# Fitting a nanobody to a cupin from Chloroflexota

The nanobody covers a largely hydrophobic stretch of β-strands on this Chloroflexota cupin, bordered by loops rich in charged and polar side chains. All structures and binding changes described here are computational predictions, not experimental observations.

Target sequence: MPLDISSVPRPEWTPLAQEGCVNVKGKILLIQDNLTIALLRFEPGGMIPERSADYPTDVVCLEGGGFTGVGNEEGELSPGYKALWPADELHRLWTEDESMVALMIEHYTPGG

Starting nanobody: EVQLVESGGGLVQAGGSLRLFCAASGFKFSDAAMAWLRQAPGKRREWVADITSGGSTNYADSVKDRFTISRDNAKNTVSLQMNSLKPEDTAIYFCARGKSSLFDDGGEDPLFYRYWGQGTQVTVSS

The predicted pose of the binder on its target:
Amino acid sequence: MPLDISSVPRPEWTPLAQEGCVNVKGKILLIQDNLTIALLRFEPGGMIPERSADYPTDVVCLEGGGFTGVGNEEGELSPGYKALWPADELHRLWTEDESMVALMIEHYTPGG
Amino acid sequence: EVQLVESGGGLVQAGGSLRLFCAASGFKFSDAAMAWLRQAPGKRREWVADITSGGSTNYADSVKDRFTISRDNAKNTVSLQMNSLKPEDTAIYFCARGKSSLFDDGGEDPLFYRYWGQGTQVTVSS
Repeated sequence: MPLDISSVPRPEWTPLAQEGCVNVKGKILLIQDNLTIALLRFEPGGMIPERSADYPTDVVCLEGGGFTGVGNEEGELSPGYKALWPADELHRLWTEDESMVALMIEHYTPGG
Repeated sequence: EVQLVESGGGLVQAGGSLRLFCAASGFKFSDAAMAWLRQAPGKRREWVADITSGGSTNYADSVKDRFTISRDNAKNTVSLQMNSLKPEDTAIYFCARGKSSLFDDGGEDPLFYRYWGQGTQVTVSS
């Protein structure tokens, strides 16, 4: 199989357009039938406000640091650690004094 | 239980018009990007148009200025007005919703879309 080097789907950092997102940009690295892999870059005071999705998501902190919550629980997210956002659960992700780079992996199940 | 149901397809002579509708349910429609794609016989599914949650629209070059995508968030519908139809527009037309709730920009790659309707046939005779 020959080596295949190709561009990523969304190579530019783009502000998240969803309502209430502030000081956070993303780019999509990989899209497949069952998953999307993206990077998020938060400035200090960045926010993805409380929301849910019909699919689970892993959020892995790569650099800097921030906080995440699911339902009524919250915690610090530091480099080398990850959090799981279960499908249909309210979740949030934000920074305070630090910036953060996080890897986001959205998992889609076939037929629901 | 995401459901997308297309309607409005049919047989039309070249130069004519059709309006397609897509009824959506099982998700928060106002937050989602929506698209129309089509599949001609023997060809891969191709992107036709998309509309973001905020109402911004994008079109394939082959349909620009002839097709118009729109959405009605009160009725949970997305529509495709097709004018000046050509035989090469003959295809099954599919309504689609994007995969990610956070990355709601549409895209030309069908892999950006996960939820699909069953499609509606549009046939344009010469």

Numbering runs sequentially along each chain, not by an antibody scheme. Initially the binder engages through CDR3, its third complementarity-determining loop. Each variant is built from and compared with the best design so far, called the reference.

## Arg114→Ile

The predicted outcome of Arg114→Ile is a gain in binding. In CDR3, isoleucine keeps arginine's contact with target Tyr108 but gives up a hydrogen bond to the Thr109 backbone, and binder Tyr115 loses its bond to target Asp54. These losses do not explain the gain. The variant becomes the reference.

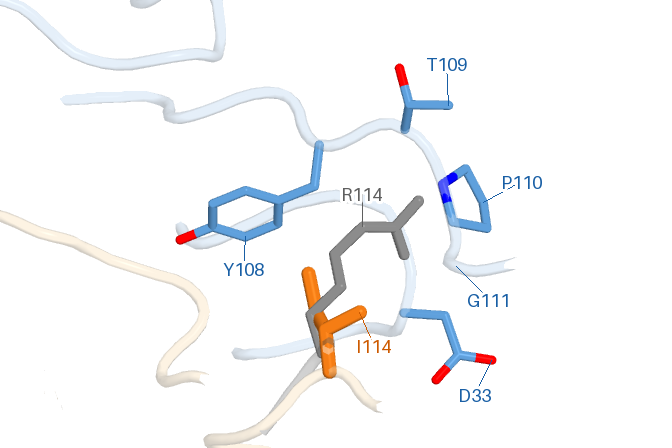
Arg114→Ile beside target Tyr108 and Thr109, with the old side chain gray, the new one orange and target residues blue. Dashes in these pictures mark polar contacts in a single prediction; the discussion ignores those that don't recur across predictions.

## Ser101→Met/Leu102→Asp/Phe112→Tyr

Ser101→Met/Leu102→Asp/Phe112→Tyr greatly weakens predicted binding. The pose shifts, and Met101 trades serine's hydrogen bonds to target Gln18, Arg51 and Tyr55 for nonpolar contacts. Asp102 abandons leucine's place against target Leu16, Ile48 and Met104, a patch that probably disfavors charge. Tyr112 exchanges target Arg10 for Ile28. The reference stands.

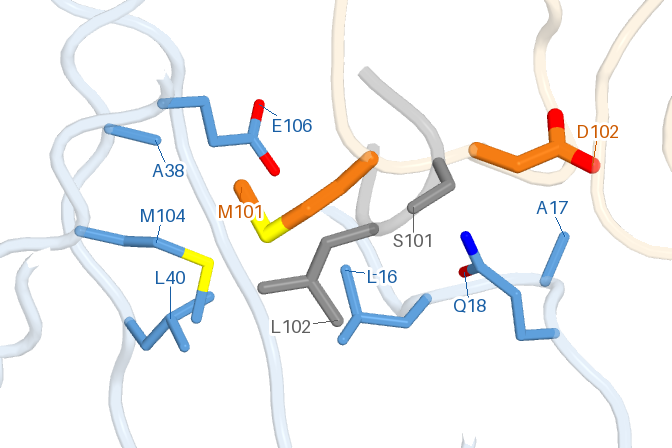
Ser101→Met/Leu102→Asp near target Ala17, Leu40 and Met104, with the old binder overlaid on the new pose.

## Phe27→Leu/Arg97→Leu/Tyr115→Phe

Computed affinity following Phe27→Leu/Arg97→Leu/Tyr115→Phe turns out far lower. Previously, binder Arg97 forms a salt bridge with target Asp54, while Phe27 in CDR1 and Tyr115 only graze the cupin. Losing the bridge may matter, but the variant cannot be placed reliably, so its contacts are unknown.

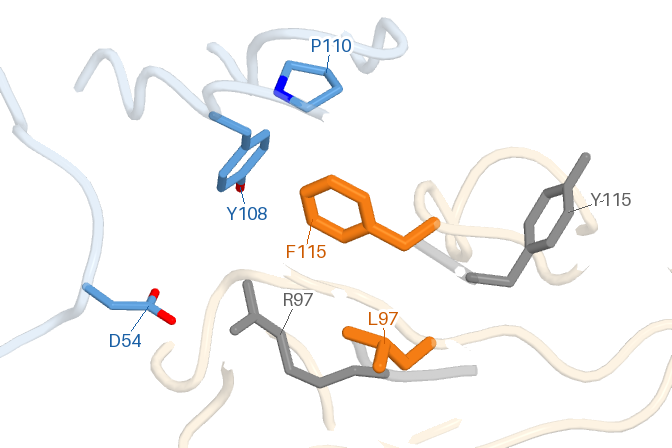
Arg97→Leu/Tyr115→Phe with target Asp54, Tyr108 and Pro110.

## Phe112→Trp

After Phe112→Trp, the binder is expected to hold the target more loosely than the reference does. The larger ring retains target Pro9, Arg10 and Ile31 and also reaches Ile28. The contacts leave this loss unexplained, and phenylalanine stays.

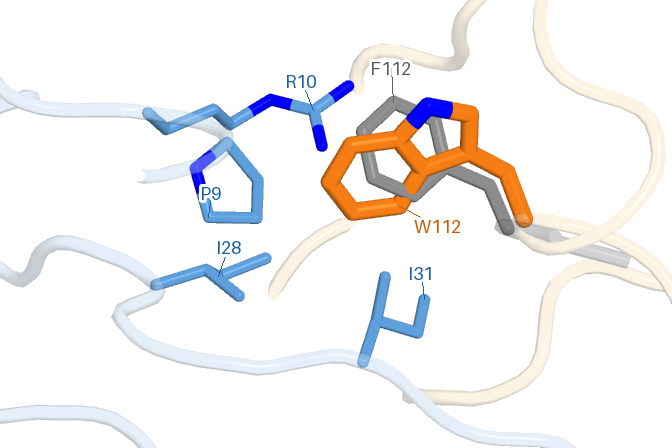
Phe112→Trp among target Pro9, Arg10, Ile28 and Ile31.

## Lys99→Arg/Ser100→Gly/Asp104→Gly

Once Lys99→Arg/Ser100→Gly/Asp104→Gly is made, the modelled interaction is undermined. Arg99 gains hydrogen bonds to target Thr36 and Tyr55 but leaves Asp33 and Tyr108. The glycines remove Ser100's bond to target Glu106 and Asp104's contact with target Gln18, and may loosen CDR3. Binder Asp105 also loses its salt bridge to target Arg10.

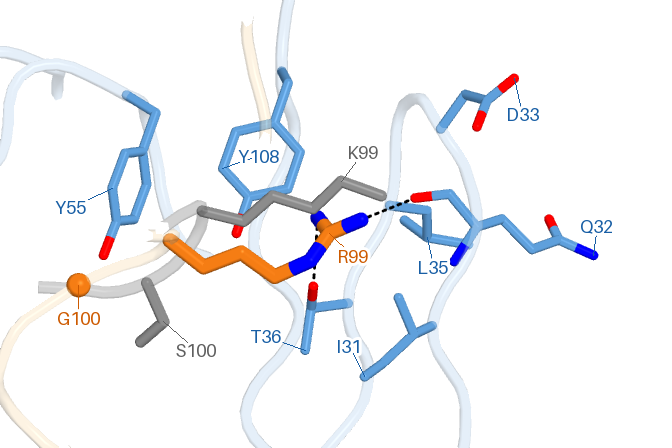
Lys99→Arg/Ser100→Gly near target Gln32, Thr36 and Tyr55.

## Leu102→Met

The Leu102→Met variant shows reduced predicted binding. Methionine meets the same target residues, Leu16, Ile48, Arg51 and Met104, and adds a backbone hydrogen bond with Ala17. Branched, less flexible leucine may fit at a lower entropic cost, and it is retained.

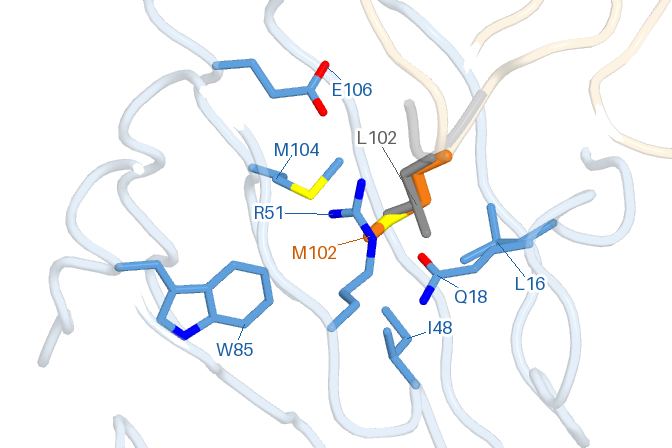
Leu102→Met against target Leu16, Ile48, Arg51 and Met104.

## Arg97→Lys/Phe103→Tyr/Phe112→Tyr

The computed outcome of Arg97→Lys/Phe103→Tyr/Phe112→Tyr is a large loss of binding. Lys97 keeps the charge but not the salt bridge to target Asp54. Tyr103 brings a hydroxyl among target Leu16, Ile28, Ala38 and Leu40, where shedding water is probably costly, and Tyr112 swaps target Pro9 for Ile28. The blame cannot be assigned to any one mutation.

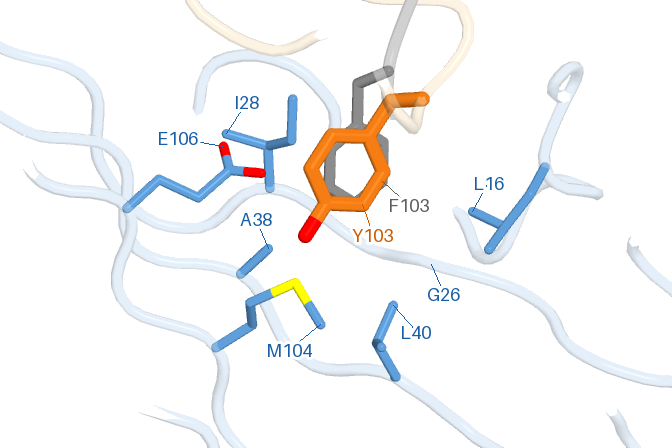
Phe103→Tyr among target Leu16, Ile28, Ala38 and Leu40.

## Ser30→Asn/Ala32→Tyr/Leu111→Ile

Ser30→Asn/Ala32→Tyr/Leu111→Ile improves predicted binding. In CDR1, Tyr32 hydrogen-bonds to the side chain and backbone of target Asp54, where alanine makes no lasting contact, while position 30 remains unengaged. In CDR3, Ile111 settles against target Ile31, Gln32 and Asp33, a stretch leucine only brushes. Binder Lys28 also bonds to target Ser52. Either loop could supply the gain, and all three mutations enter the reference.

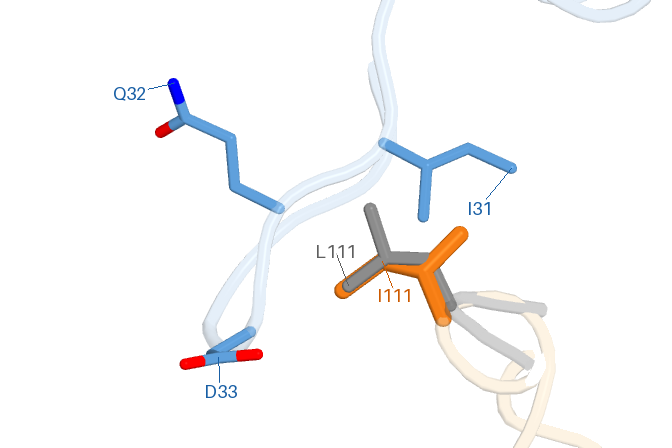
Leu111→Ile beside target Ile31, Gln32 and Asp33.

## Ser101→Pro

Modelled affinity following Ser101→Pro turns out lower. Proline rests against target Arg51, but serine's hydrogen bonds to Gln18, Arg51 and Tyr55 vanish. With neither a hydroxyl nor a backbone NH, proline presumably cannot serve this polar site.

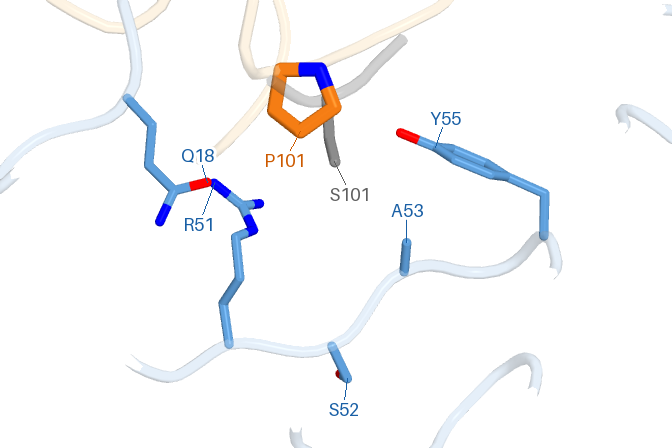
Ser101→Pro near target Gln18, Arg51 and Tyr55.

## Ser100→Gly/Asp105→Glu/Ile111→Lys

After Ser100→Gly/Asp105→Glu/Ile111→Lys, the predicted grip is looser than the reference's. Glu105 fails to keep the salt bridge with target Arg10, and Lys111 surrenders most of isoleucine's contact. Hydrogen bonds also rearrange, with Gly100 turning to target Arg51 and Tyr55 while binder Ser101 takes over target Glu106. The new bonds apparently do not compensate.

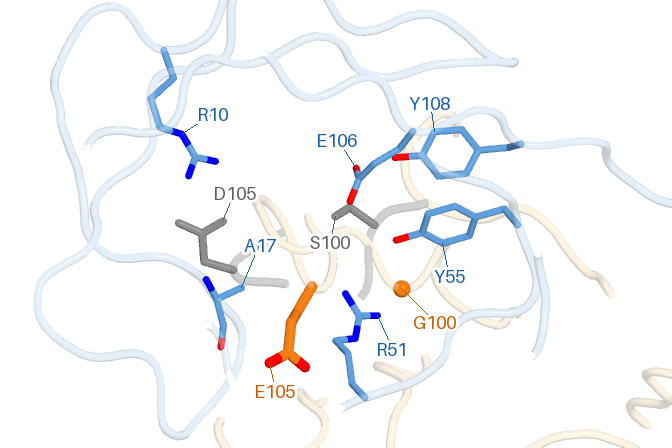
Ser100→Gly/Asp105→Glu with target Arg10, Arg51, Tyr55 and Glu106.

## Asp105→Glu/Phe112→Trp/Ile114→Arg

Once Asp105→Glu/Phe112→Trp/Ile114→Arg is made, the computed interaction is strengthened. Glu105 keeps the bridge to target Arg10 and lies along it, and Trp112 adds target Pro9 and Ile28. The restored Arg114 bonds to target Thr109 and now pairs with Asp54, while binder Asp31 gains a salt bridge to target Arg51.

All three mutations are carried forward. Trp112 and Arg114 each fare worse in the earlier single comparisons, so their value may depend on the surrounding residues.

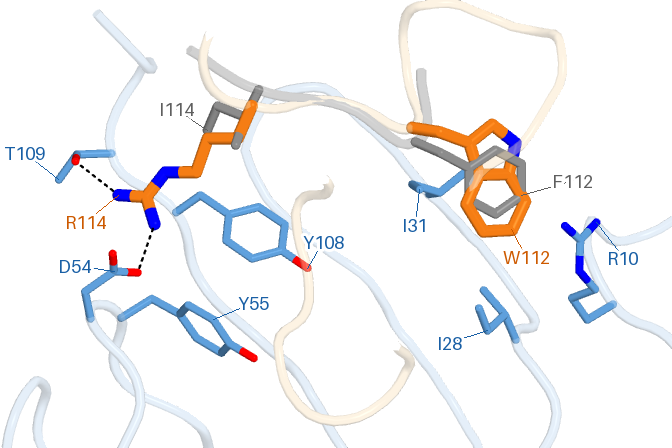
Phe112→Trp/Ile114→Arg near target Arg10, Ile28, Asp54 and Tyr108.

## Asp31→Glu/Lys99→Met/Ser100→Lys

The Asp31→Glu/Lys99→Met/Ser100→Lys variant shows sharply reduced predicted binding. In a shifted pose, Glu31 loses target Gln18 and Arg51, and Met99 keeps target Tyr108 but not Asp33. Lys100 bonds to target Arg51, Ser52 and Tyr55 instead of Glu106. Its bulk may displace binder Ser101, which lets go of target Gln18 and Arg51.

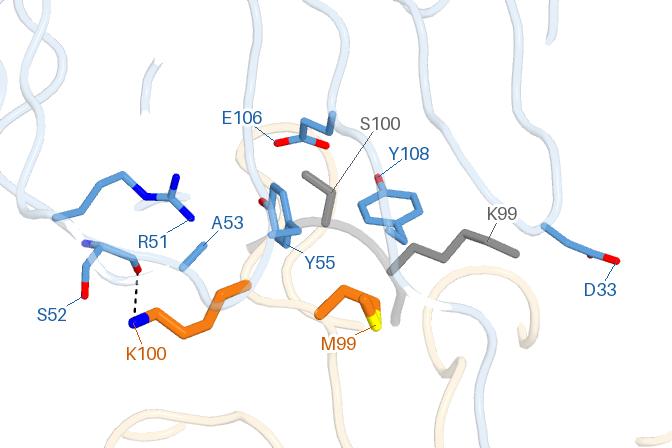
Lys99→Met/Ser100→Lys among target Asp33, Arg51, Glu106 and Tyr108.

## Glu105→Asp/Gly106→Leu/Arg114→Gly

The modelled outcome of Glu105→Asp/Gly106→Leu/Arg114→Gly is no real change in binding. Asp105 preserves the salt bridge to target Arg10, and Leu106 the backbone bond to it. Gly114 forfeits target Asp54, Tyr108 and Thr109, a loss perhaps offset as binder Phe103 reaches target Met104 and Glu106 and binder Ser53 bonds to target Gln18. The reference is kept.

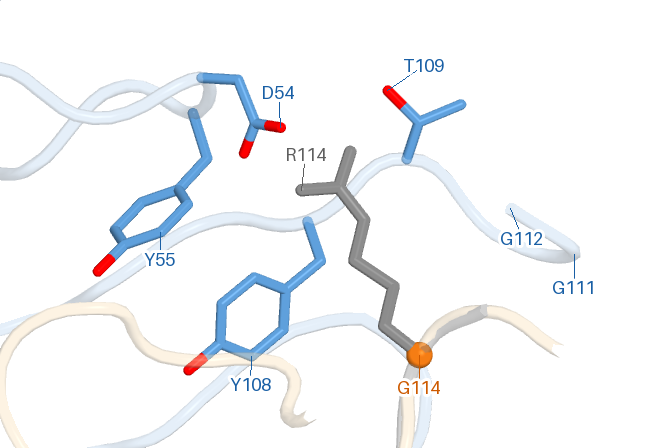
Arg114→Gly beside target Asp54, Tyr108 and Thr109.

## Asp31→Glu/Ser101→Pro/Glu105→Thr

Asp31→Glu/Ser101→Pro/Glu105→Thr severely weakens predicted binding. Glu31 maintains the bridge to target Arg51, but proline again erases serine's hydrogen bonds, and neutral Thr105 scarcely reaches target Arg10. Removing both polar anchors plausibly accounts for the large drop.

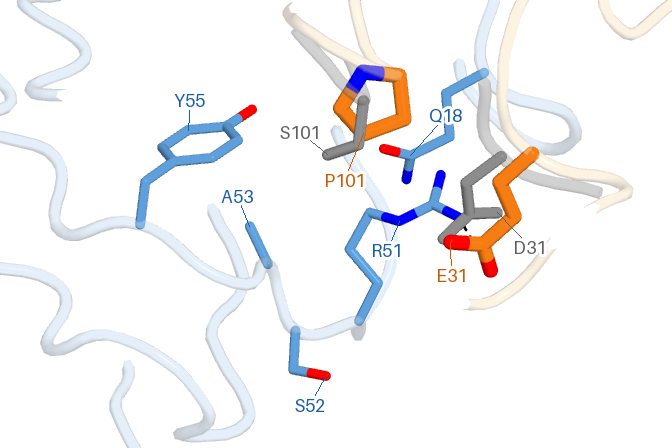
Asp31→Glu/Ser101→Pro near target Gln18, Arg51 and Tyr55.

## Ser53→Gln

Computed affinity following Ser53→Gln turns out lower. In CDR2, serine only skims target Gln18, and glutamine does little more at Ala17 and Gln18. The cost seems indirect: binder Asp31 and Ser101 lose their backbone bonds to target Gln18, and Asp31 its bridge to target Arg51.

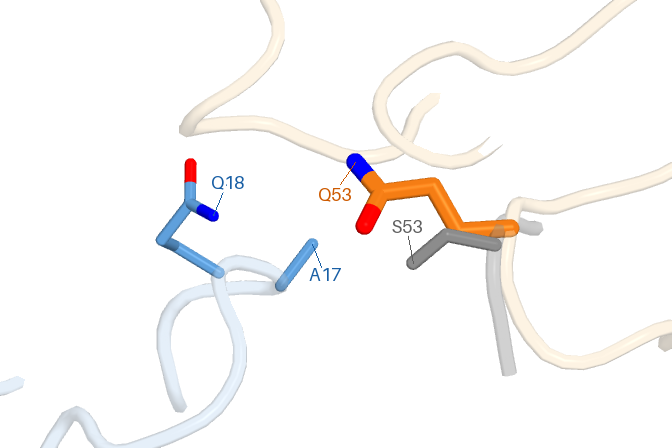
Ser53→Gln beside target Ala17 and Gln18.

## Ser53→Met

After Ser53→Met, the binder is expected to hold on more loosely than the reference does. Methionine likewise only grazes target Ala17 and Gln18, and the same bonds from binder Asp31 and Ser101 disappear. Since polar and nonpolar replacements behave alike, size is the likelier problem.

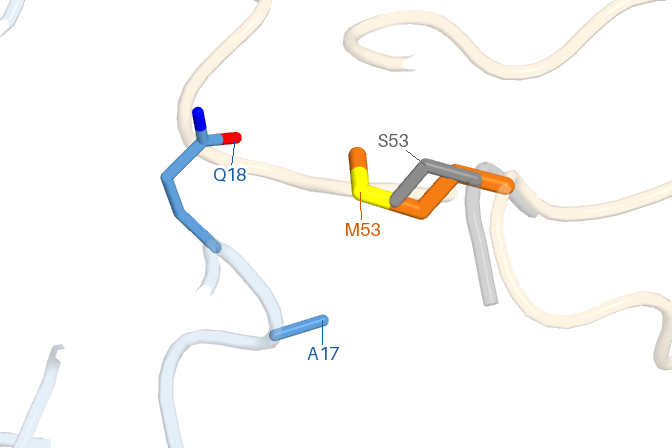
Ser53→Met beside target Ala17 and Gln18.

## Ser53→Asn/Trp112→Tyr/Arg114→Lys

Once Ser53→Asn/Trp112→Tyr/Arg114→Lys is made, the predicted interaction is badly undermined. Asn53 bonds to the backbone of target Ala17, yet binder Asp31 and Ser101 again lose those bonds. Tyr112 retains only target Ile31, and Lys114 keeps target Tyr108 and Thr109 but misses Asp54. The reference stands.

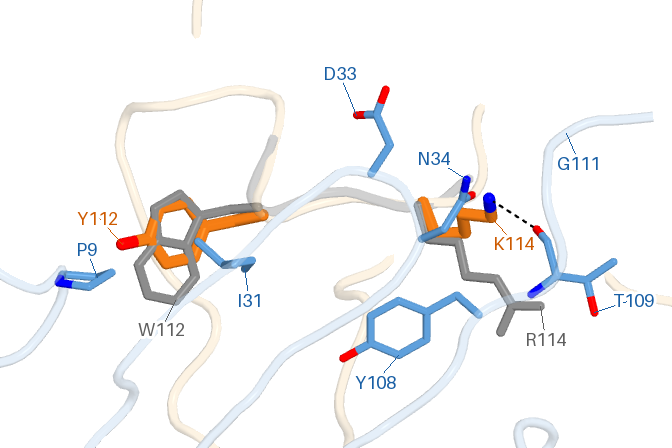
Trp112→Tyr/Arg114→Lys near target Pro9, Ile31, Tyr108 and Thr109.

## What this target wants from a binder

The best design is the Asp105→Glu/Phe112→Trp/Ile114→Arg variant. It has a confidently modelled interface and is predicted to bind far better than the starting nanobody, from which it differs by Ser30→Asn/Ala32→Tyr/Asp105→Glu/Leu111→Ile/Phe112→Trp.

Final sequence: EVQLVESGGGLVQAGGSLRLFCAASGFKFNDYAMAWLRQAPGKRREWVADITSGGSTNYADSVKDRFTISRDNAKNTVSLQMNSLKPEDTAIYFCARGKSSLFDEGGEDPIWYRYWGQGTQVTVSS

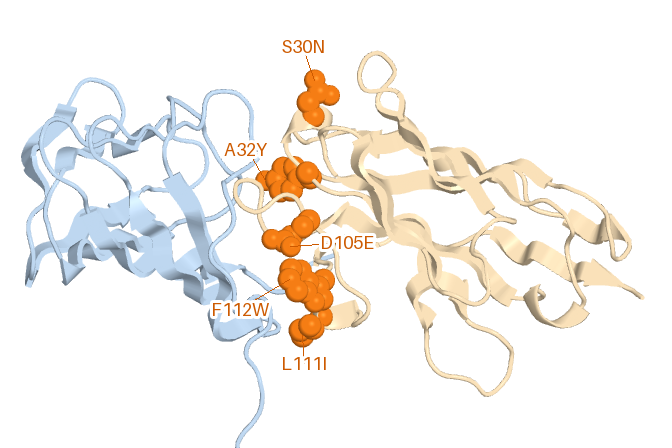
The final complex, with the target pale blue, the binder pale orange and side chains that differ from the start as orange spheres.

The predictions favor a hydrophobic center of binder Leu102 and Phe103, flanked by small hydrogen-bonding residues: Ser100 for target Glu106, and Ser101 for target Gln18, Arg51 and Tyr55. Around it they favor complementary charges, with Arg97 facing target Asp54, Asp31 facing target Arg51, and either acidic residue at 105 facing target Arg10. Binder Tyr32 adds a polar contact, and Ile111 and Trp112 add nonpolar ones, although each succeeds only in combination with other mutations. Position 114 accepts quite different side chains.

The predictions argue against proline at binder position 101, methionine at 102 and larger residues at 53. Less directly, combined mutations warn against adding polarity at 102 or 103 and against replacing Arg97 or Ser100, even when the substitution looks conservative.